A binder for this site on adenine phosphoribosyltransferase 1, from the plant group Euphyllophyta, faced a mixed chemical problem. Aromatic rings and leucines lay among charged side chains and loops with accessible backbone groups, so covering the greasy patches also meant accommodating their polar neighbours. The structures and outcomes described here were computed, and remain predictions untested by experiment.

Target sequence: MASDGRVERIASSIRAIPNFPKPGILFQDITTLLLDPQAFRDTTDLFVERYKDKDITVVAGVEARGFIFGPPIALAIGAKFVPIRKPKKLPGEVISEEYSLEYGTDKIEMHVGAVQPNDRVLIVDDLIATGGTLCAAAKLIERVGAKVVECACVIELPELKGRDKLGDMPVFVLVQADESV

Starting design, a helical minibinder of 94 residues: GLYIALGQVLIEKDIDEKLKDQLLDAAEKFDNIYLEFREIGGEKVLKIAKEYFDKFRKLVEEALETERPDVLKKLIKAMRKVVKEARKKVNKFQ

Folding the sequences together gives this model.
Amino acid sequence: MASDGRVERIASSIRAIPNFPKPGILFQDITTLLLDPQAFRDTTDLFVERYKDKDITVVAGVEARGFIFGPPIALAIGAKFVPIRKPKKLPGEVISEEYSLEYGTDKIEMHVGAVQPNDRVLIVDDLIATGGTLCAAAKLIERVGAKVVECACVIELPELKGRDKLGDMPVFVLVQADESV
Amino acid sequence: GLYIALGQVLIEKDIDEKLKDQLLDAAEKFDNIYLEFREIGGEKVLKIAKEYFDKFRKLVEEALETERPDVLKKLIKAMRKVVKEARKKVNKFQ
Repeated sequence: MASDGRVERIASSIRAIPNFPKPGILFQDITTLLLDPQAFRDTTDLFVERYKDKDITVVAGVEARGFIFGPPIALAIGAKFVPIRKPKKLPGEVISEEYSLEYGTDKIEMHVGAVQPNDRVLIVDDLIATGGTLCAAAKLIERVGAKVVECACVIELPELKGRDKLGDMPVFVLVQADESV
Repeated sequence: GLYIALGQVLIEKDIDEKLKDQLLDAAEKFDNIYLEFREIGGEKVLKIAKEYFDKFRKLVEEALETERPDVLKKLIKAMRKVVKEARKKVNKFQ
């Protein structure tokens, strides 16, 4: 039984744009989901239904598209919203997590004090690709003494194996992209 | 393929368009070579193909985890090197 017919409707509402940005690419355009008020509501409601009883105190949204779905979830479940951003975009005092790449480093930041010890945190992004940013976000949150309850995303690109980088961290993905499409 | 996945993610990143084009070009060339390995087939050839695929995929992952131009330029060089080596290897089996 398809108890989540909403998931099928959401998946079908994501428009595929052929040959964008370049020939041979079939781009999954999440914007069409946002332009459908019922699909947008259903997406939000599915996340809220999953998290409303998990004692989430913070929803952390990863720049930039975690800022789309994070705030509605936070409002509906009574949690505060905390943006996680690349350097030099948050005003005031920040705490950062640097992560190593073979050919360099990069880092992400959040405001000092925005996440407190013993907070229960949901990390939200719209898409899982490589998992590096989500992994760094989780480390940053755990460094302040909070717990990452889950990472939640609307869509996943499995060929980039982002889940492998996340290890044992719980991850929820609403819609999986088909590699053969 | 890695070309399609890269195209999906790069559109949202704050990266110079010339660098995006260079990343995508390398990935498209690699995907074509990977298909040639798969068409030849056989246990030995497919094992070699997987080794190149894993090496290239790790470079793609790093390229998607940064917006720094200096790091991306080094990654593009490394990606192009893998493409050249893979092209030479697949030609030996054809």

## Variant 1: p.Gly1Tyr

The mutation p.Gly1Tyr yielded a binder predicted to grip the target about as firmly as the starting design. The binder's N-terminal glycine had only grazed target Glu159. Tyrosine could not be placed reliably, leaving no evidence that its ring found a partner, and glycine stayed.

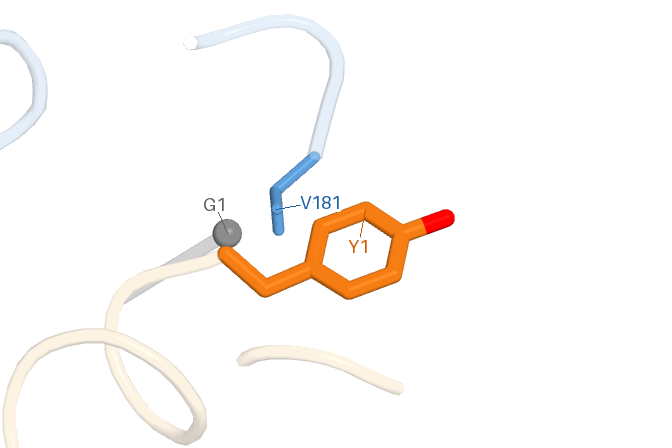
The p.Gly1Tyr site with target Val181, showing the old residue in gray, the new side chain in orange and the target in blue. Dashes in these pictures mark polar contacts in a single prediction; only those that persist from model to model count as bonds in the text.

## Variant 2: p.Lys74Leu

In helix 4, p.Lys74Leu likely left complex formation unaffected. The binder's lysine had rested against target Tyr103. Leucine might offer that ring a similar hydrocarbon surface, but its position was uncertain, and the mutation was not kept.

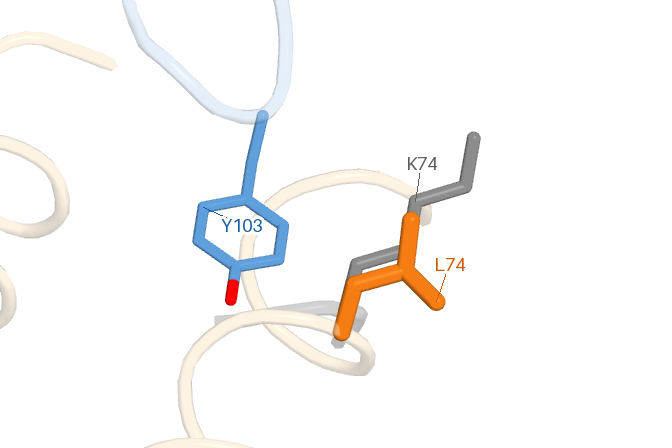
Binder mutation p.Lys74Leu with target Tyr103.

## Variant 3: p.Leu2Ile

With p.Leu2Ile introduced, predicted affinity held steady. At the start of helix 1, leucine had brushed target Glu159 and Leu160, while isoleucine made no persistent contact. There was apparently little to lose at this fringe, and the starting design remained the best so far.

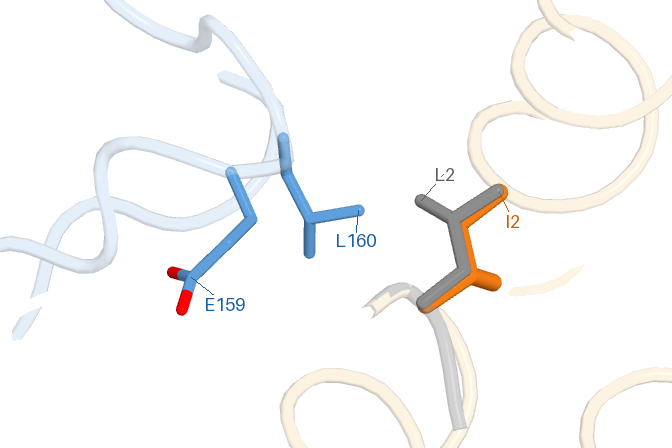
Binder mutation p.Leu2Ile with target Glu159 and Leu160.

## Variant 4: p.Glu62Lys

The computed consequence of p.Glu62Lys for complex formation was no real difference. This helix 3 glutamate had lain against target Leu101 and Glu102 and hydrogen-bonded to the backbone of Glu102 and Tyr103. Reversing its charge may have traded those bonds for relief from repulsion by Glu102, though the lysine's placement was too uncertain to tell. Glutamate stayed.

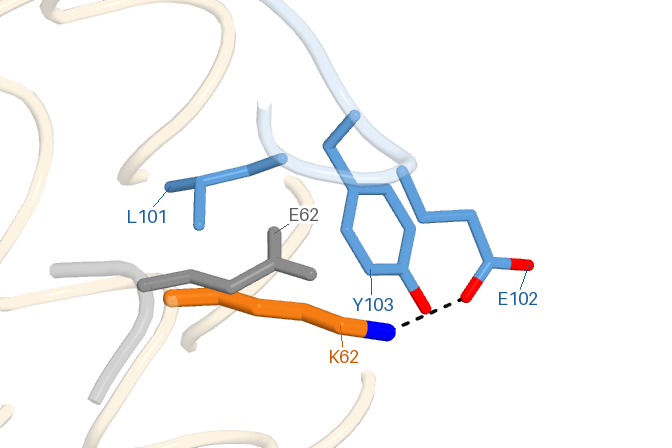
Binder mutation p.Glu62Lys with target Leu101, Glu102 and Tyr103.

## Variant 5: p.Glu61Asn

The mutation p.Glu61Asn yielded a binder predicted to grip far more firmly than the best design so far. Like the glutamate before it, this helix 3 asparagine sat against target Thr130, but it added a hydrogen bond to the backbone of target Leu160. In the nearby loop, binder Glu67 gained packing and a salt bridge with target Lys86.

An amide can donate a hydrogen bond, which a charged carboxylate cannot, and it costs less to remove from water. Both properties plausibly suited a position beside the target's backbone. The mutation was carried forward.

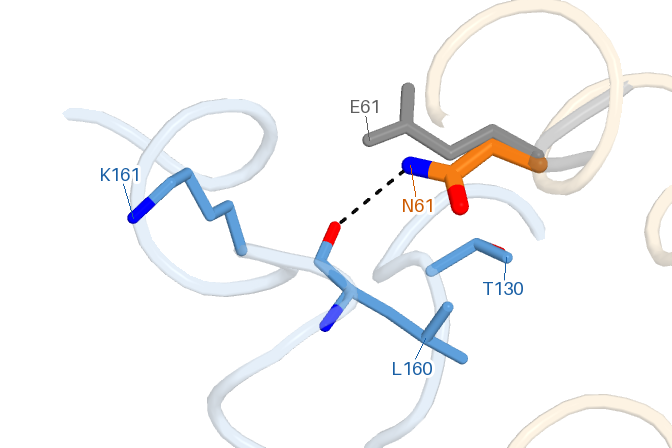
Binder mutation p.Glu61Asn with target Thr130, Leu160 and Lys161.

## Variant 6: p.Ile11Asp/p.Asp21Glu/p.Glu65Asn

Together, p.Ile11Asp/p.Asp21Glu/p.Glu65Asn likely disfavored complex formation strongly. Binder Ile11, in helix 1, had covered target Phe20 and Phe27, and binder Asp21, in helix 2, had paired with target Lys22. In helix 3, binder Glu65 had hydrogen-bonded to target Thr130 and, through its own backbone, Tyr99, while touching target Gly132 and forming a salt bridge with Lys165.

None of the replacements could be located with confidence. A charge facing the phenylalanines was one plausible cost, but no mutation could be singled out. All were dropped.

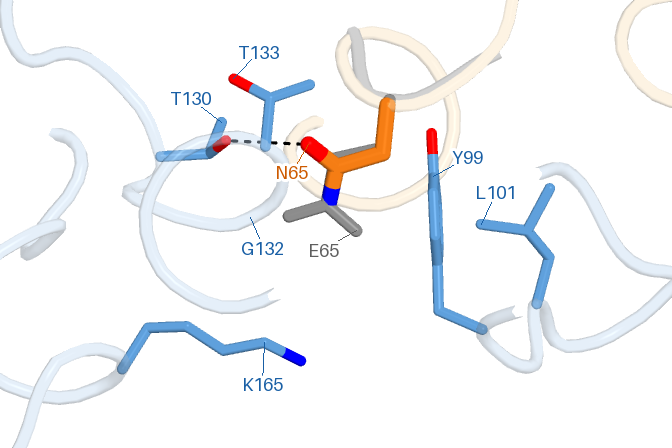
Binder mutation p.Glu65Asn with target Tyr99, Thr130, Gly132 and Lys165.

## Variant 7: p.Gly7Ala/p.Ile11Lys/p.Glu65Ser

With p.Gly7Ala/p.Ile11Lys/p.Glu65Ser introduced, predicted affinity fell sharply. Binder Gly7, in helix 1, had skimmed target Pro21, Ile25 and Phe27. Alanine added bulk there, lysine put a charge where isoleucine had met the phenylalanines, and serine removed the carboxylate near target Thr130. Any of these could have hurt, and the new geometry was too doubtful to decide among them. The set was discarded.

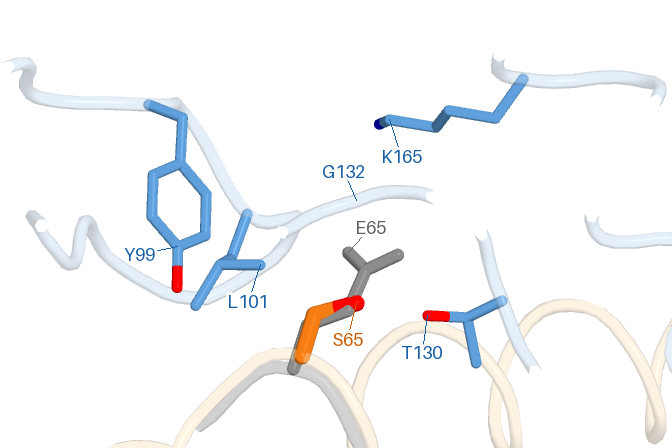
Binder mutation p.Glu65Ser with target Tyr99, Thr130, Gly132 and Lys165.

## Variant 8: p.Asn61Phe

For p.Asn61Phe, the modelled consequence was a large loss in complex formation. Phenylalanine pressed against target Thr130 and Leu160 but could not make asparagine's hydrogen bond to the Leu160 backbone. Binder Arg57 lost its packing against target Leu160 and Lys161, as did binder Glu67 against target Lys86. Like charges also met, with binder Arg57 near target Lys161 and binder Lys13 near target Lys86.

Although binder Leu64 gained contact with target Leu160, extra hydrophobic contact appeared a poor substitute for a compact polar fit. Asparagine stayed.

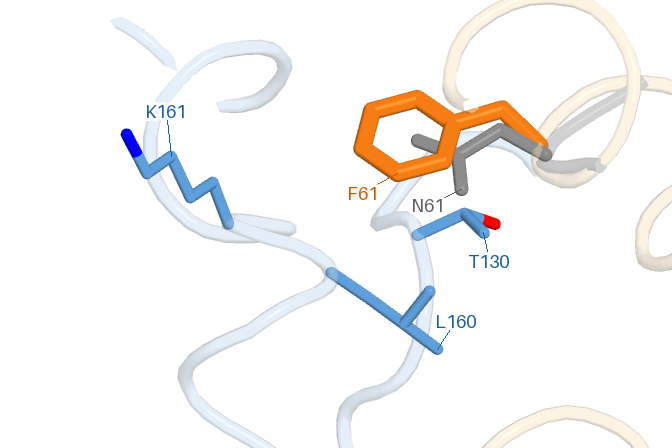
Binder mutation p.Asn61Phe with target Thr130, Leu160 and Lys161.

## Variant 9: p.Gly1Lys

The mutation p.Gly1Lys yielded a binder expected to hold the target less firmly than the best design so far. The terminal lysine grazed target Glu159, as glycine had, and also Ser180, without forming a salt bridge. These faint contacts did not explain the loss, and glycine was retained.

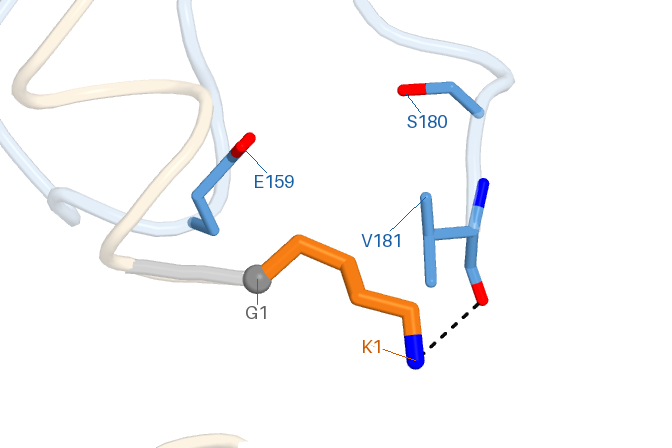
Binder mutation p.Gly1Lys with target Glu159, Ser180 and Val181.

## Variant 10: p.Arg68Glu

The charge reversal p.Arg68Glu likely disfavored complex formation. From the loop between helices 3 and 4, arginine had hydrogen-bonded to the backbone of target Thr105, whereas glutamate found no lasting partner. Binder Glu65 also lost its bond to target Tyr99, and binder Thr66 let go of target Leu101 and Asp106.

New contacts from binder Leu59 and Glu62 to target Tyr103 evidently did not compensate. Arginine, a long hydrogen-bond donor, may have helped seat the whole loop, and it was kept.

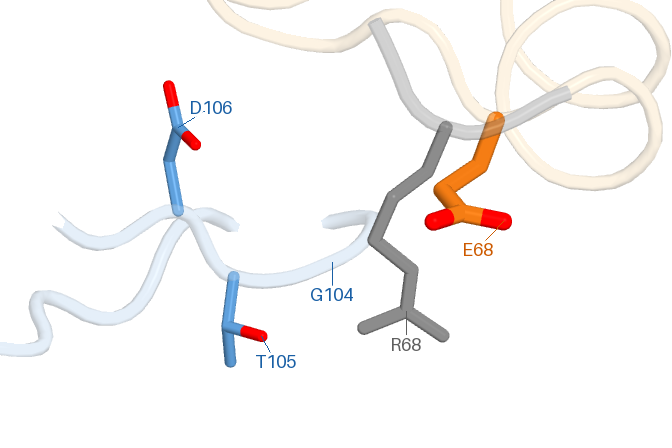
Binder mutation p.Arg68Glu with target Gly104, Thr105 and Asp106.

## Variant 11: p.Leu24Ala/p.Glu28Arg/p.Arg68Pro

With p.Leu24Ala/p.Glu28Arg/p.Arg68Pro in place, computed affinity fell. In helix 2, alanine preserved leucine's contact with target Lys22, while the new arginine lost glutamate's glancing touch on target Pro23. Proline in the loop gave up the bond to target Thr105, and binder Glu65 again lost its bond to target Tyr99. Helix 1 also shed some packing against target Gly24 and Ile25.

The loop changes echoed the previous variant, although the helix 2 mutations may have contributed. None was kept.

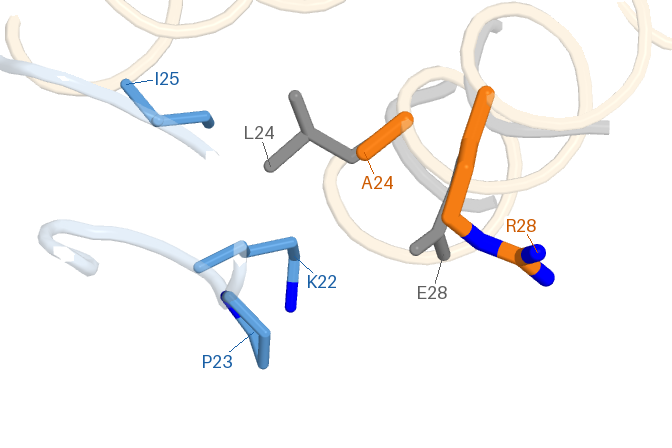
Binder mutations p.Leu24Ala/p.Glu28Arg with target Lys22, Pro23 and Ile25.

## Variant 12: p.Glu28Leu/p.Glu62Leu/p.Arg68Asp

The predicted result of p.Glu28Leu/p.Glu62Leu/p.Arg68Asp was a loss in complex formation. Binder Leu28 and Asp68 made no stable target contacts. Binder Leu62 lay against target Glu102 and Tyr103, removing the repulsion from Glu102 but also the hydrogen bond to its backbone.

The bonds to target Thr105 and Tyr99 vanished once more, consistent with a role for binder Arg68, though its share could not be separated here. The best design so far stood.

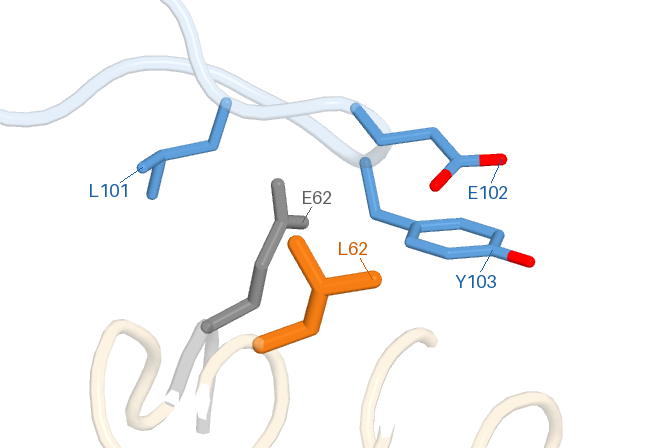
Binder mutation p.Glu62Leu with target Leu101, Glu102 and Tyr103.

## Variant 13: p.Leu2Lys/p.Tyr3Trp/p.Leu64Val

Combining p.Leu2Lys/p.Tyr3Trp/p.Leu64Val yielded a binder with a far weaker predicted grip. Binder Leu2 had been peripheral, but its neighbour Tyr3 had hydrogen-bonded to the backbone of target Pro23 and nestled against Gly24 and Ile25. In helix 3, binder Leu64 had touched target Thr130.

Tryptophan lacks tyrosine's hydroxyl, and valine is shorter and less suited to helices than leucine. With no dependable placement for the new residues, these remained only possible causes. The mutations were dropped.

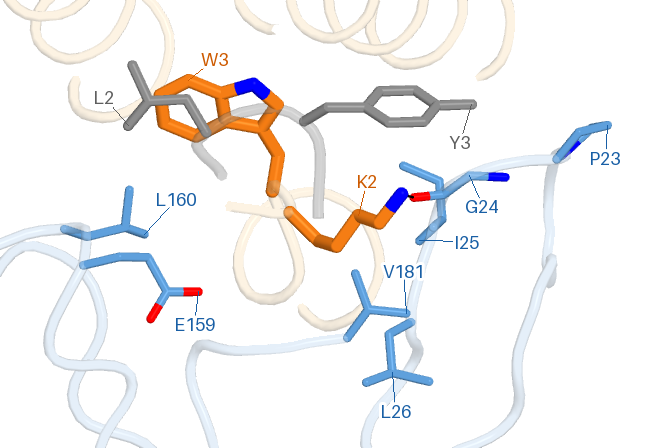
Binder mutations p.Leu2Lys/p.Tyr3Trp with target residues including Pro23, Gly24, Ile25, Glu159 and Leu160.

## Variant 14: p.Glu65Asp

The mutation p.Glu65Asp likely favored complex formation. At the end of helix 3, aspartate preserved the backbone hydrogen bond to target Tyr99, along with the bonding and packing at target Thr130. It gave up glutamate's contact with target Gly132 and the salt bridge to Lys165.

The contacts alone therefore did not explain the gain. Perhaps the shorter acid sacrificed less flexibility in engaging the threonine. It joined binder Asn61 in the best design so far.

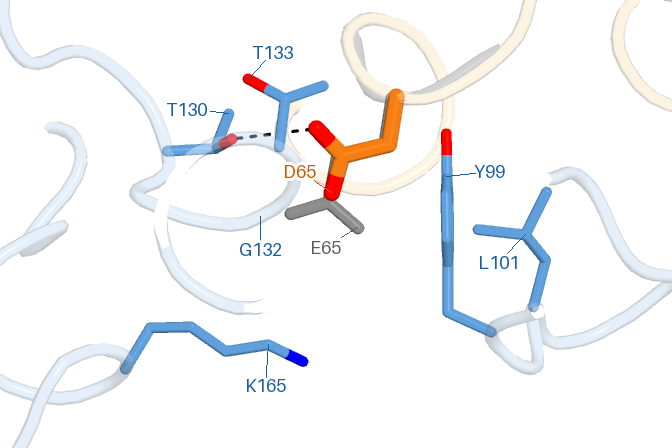
Binder mutation p.Glu65Asp with target Tyr99, Thr130, Gly132 and Lys165.

## Variant 15: p.Ile4Asn/p.Ile11Pro/p.Glu62Asp

With p.Ile4Asn/p.Ile11Pro/p.Glu62Asp introduced, predicted affinity rose. In helix 1, binder Asn4 exchanged isoleucine's packing against target Ile25 for a hydrogen bond to the backbone of target Leu26. Binder Pro11 stayed on target Phe20 and met Pro21 in place of Phe27. Binder Asp62 still touched target Leu101 and bonded to the backbone of target Glu102, despite their like charges.

Binder Gln8 also gained a bond to the target's Leu26 backbone while losing packing against Gln28, and binder Leu24 left target Lys22. Better backbone pairing may have outweighed those losses and proline's usual cost in a helix, but no mutation was tested alone. All were carried forward.

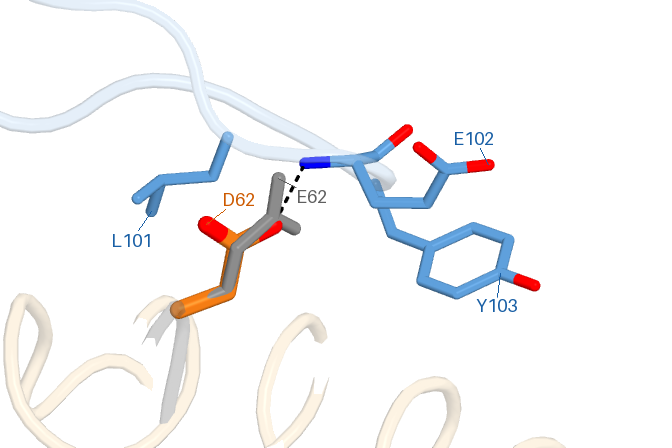
Binder mutation p.Glu62Asp with target Leu101, Glu102 and Tyr103.

## Variant 16: p.Leu75Thr

For p.Leu75Thr, the computed effect on complex formation was essentially none. The helix 4 leucine had leaned on target Tyr103, which the smaller threonine scarcely reached. Binder Val71, Lys74 and Ala78 may have covered the ring well enough without it. Leucine stayed.

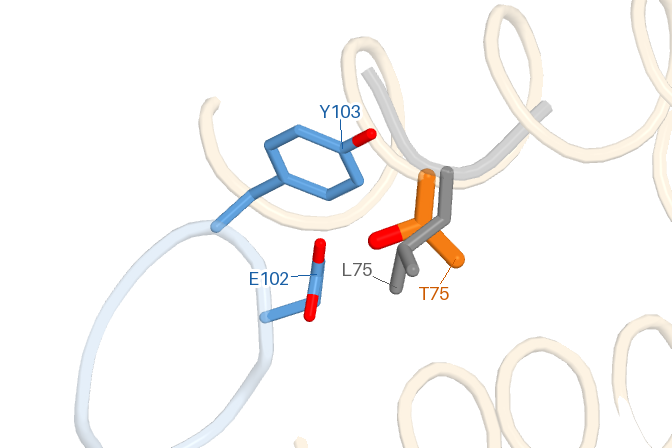
Binder mutation p.Leu75Thr with target Glu102 and Tyr103.

## The design and its interface

The best design overall was variant 15, which carried p.Ile4Asn/p.Ile11Pro/p.Glu61Asn/p.Glu62Asp/p.Glu65Asp. Its interface was modelled with confidence, and it was predicted to bind far better than the start.

Final sequence: GLYNALGQVLPEKDIDEKLKDQLLDAAEKFDNIYLEFREIGGEKVLKIAKEYFDKFRKLVNDALDTERPDVLKKLIKAMRKVVKEARKKVNKFQ

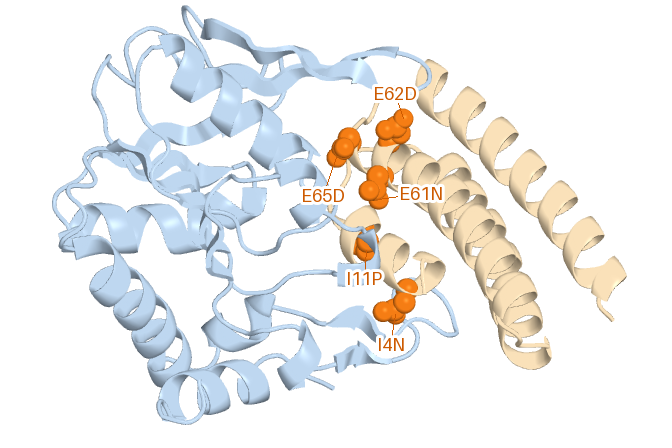
The whole final complex, with the target in pale blue, the binder in pale orange and side chains that differ from the start as orange spheres.

The predictions favored compact polar side chains along binder helix 3. The clearest cases were asparagine at position 61, bonding to the backbone of target Leu160, and aspartate at 65, engaging target Thr130. In the following loop they favored binder Arg68, reaching the backbone of target Thr105. Binder positions 62, 74 and 75 appeared more tolerant.

On helix 1, the favored design bonded to the target's backbone through binder Tyr3, Asn4 and Gln8, and set a nonpolar residue at position 11 against target Phe20. Support for positions 3, 4 and 11 came only from combined mutations, and Gln8 was never varied. Binder Glu12 and Asp21 supplied salt bridges to target Arg65 and Lys22, whose individual worth was untested.

The predictions argued against phenylalanine or glutamate at binder position 61, lysine at position 1, and giving up arginine at 68. More tentatively, they disfavored a charge at 11 or a neutral replacement for the acid at 65. Overall, they favored a binder that covered the target's aromatic rings and met the neighbouring backbone with hydrogen-bonding side chains of suitable length.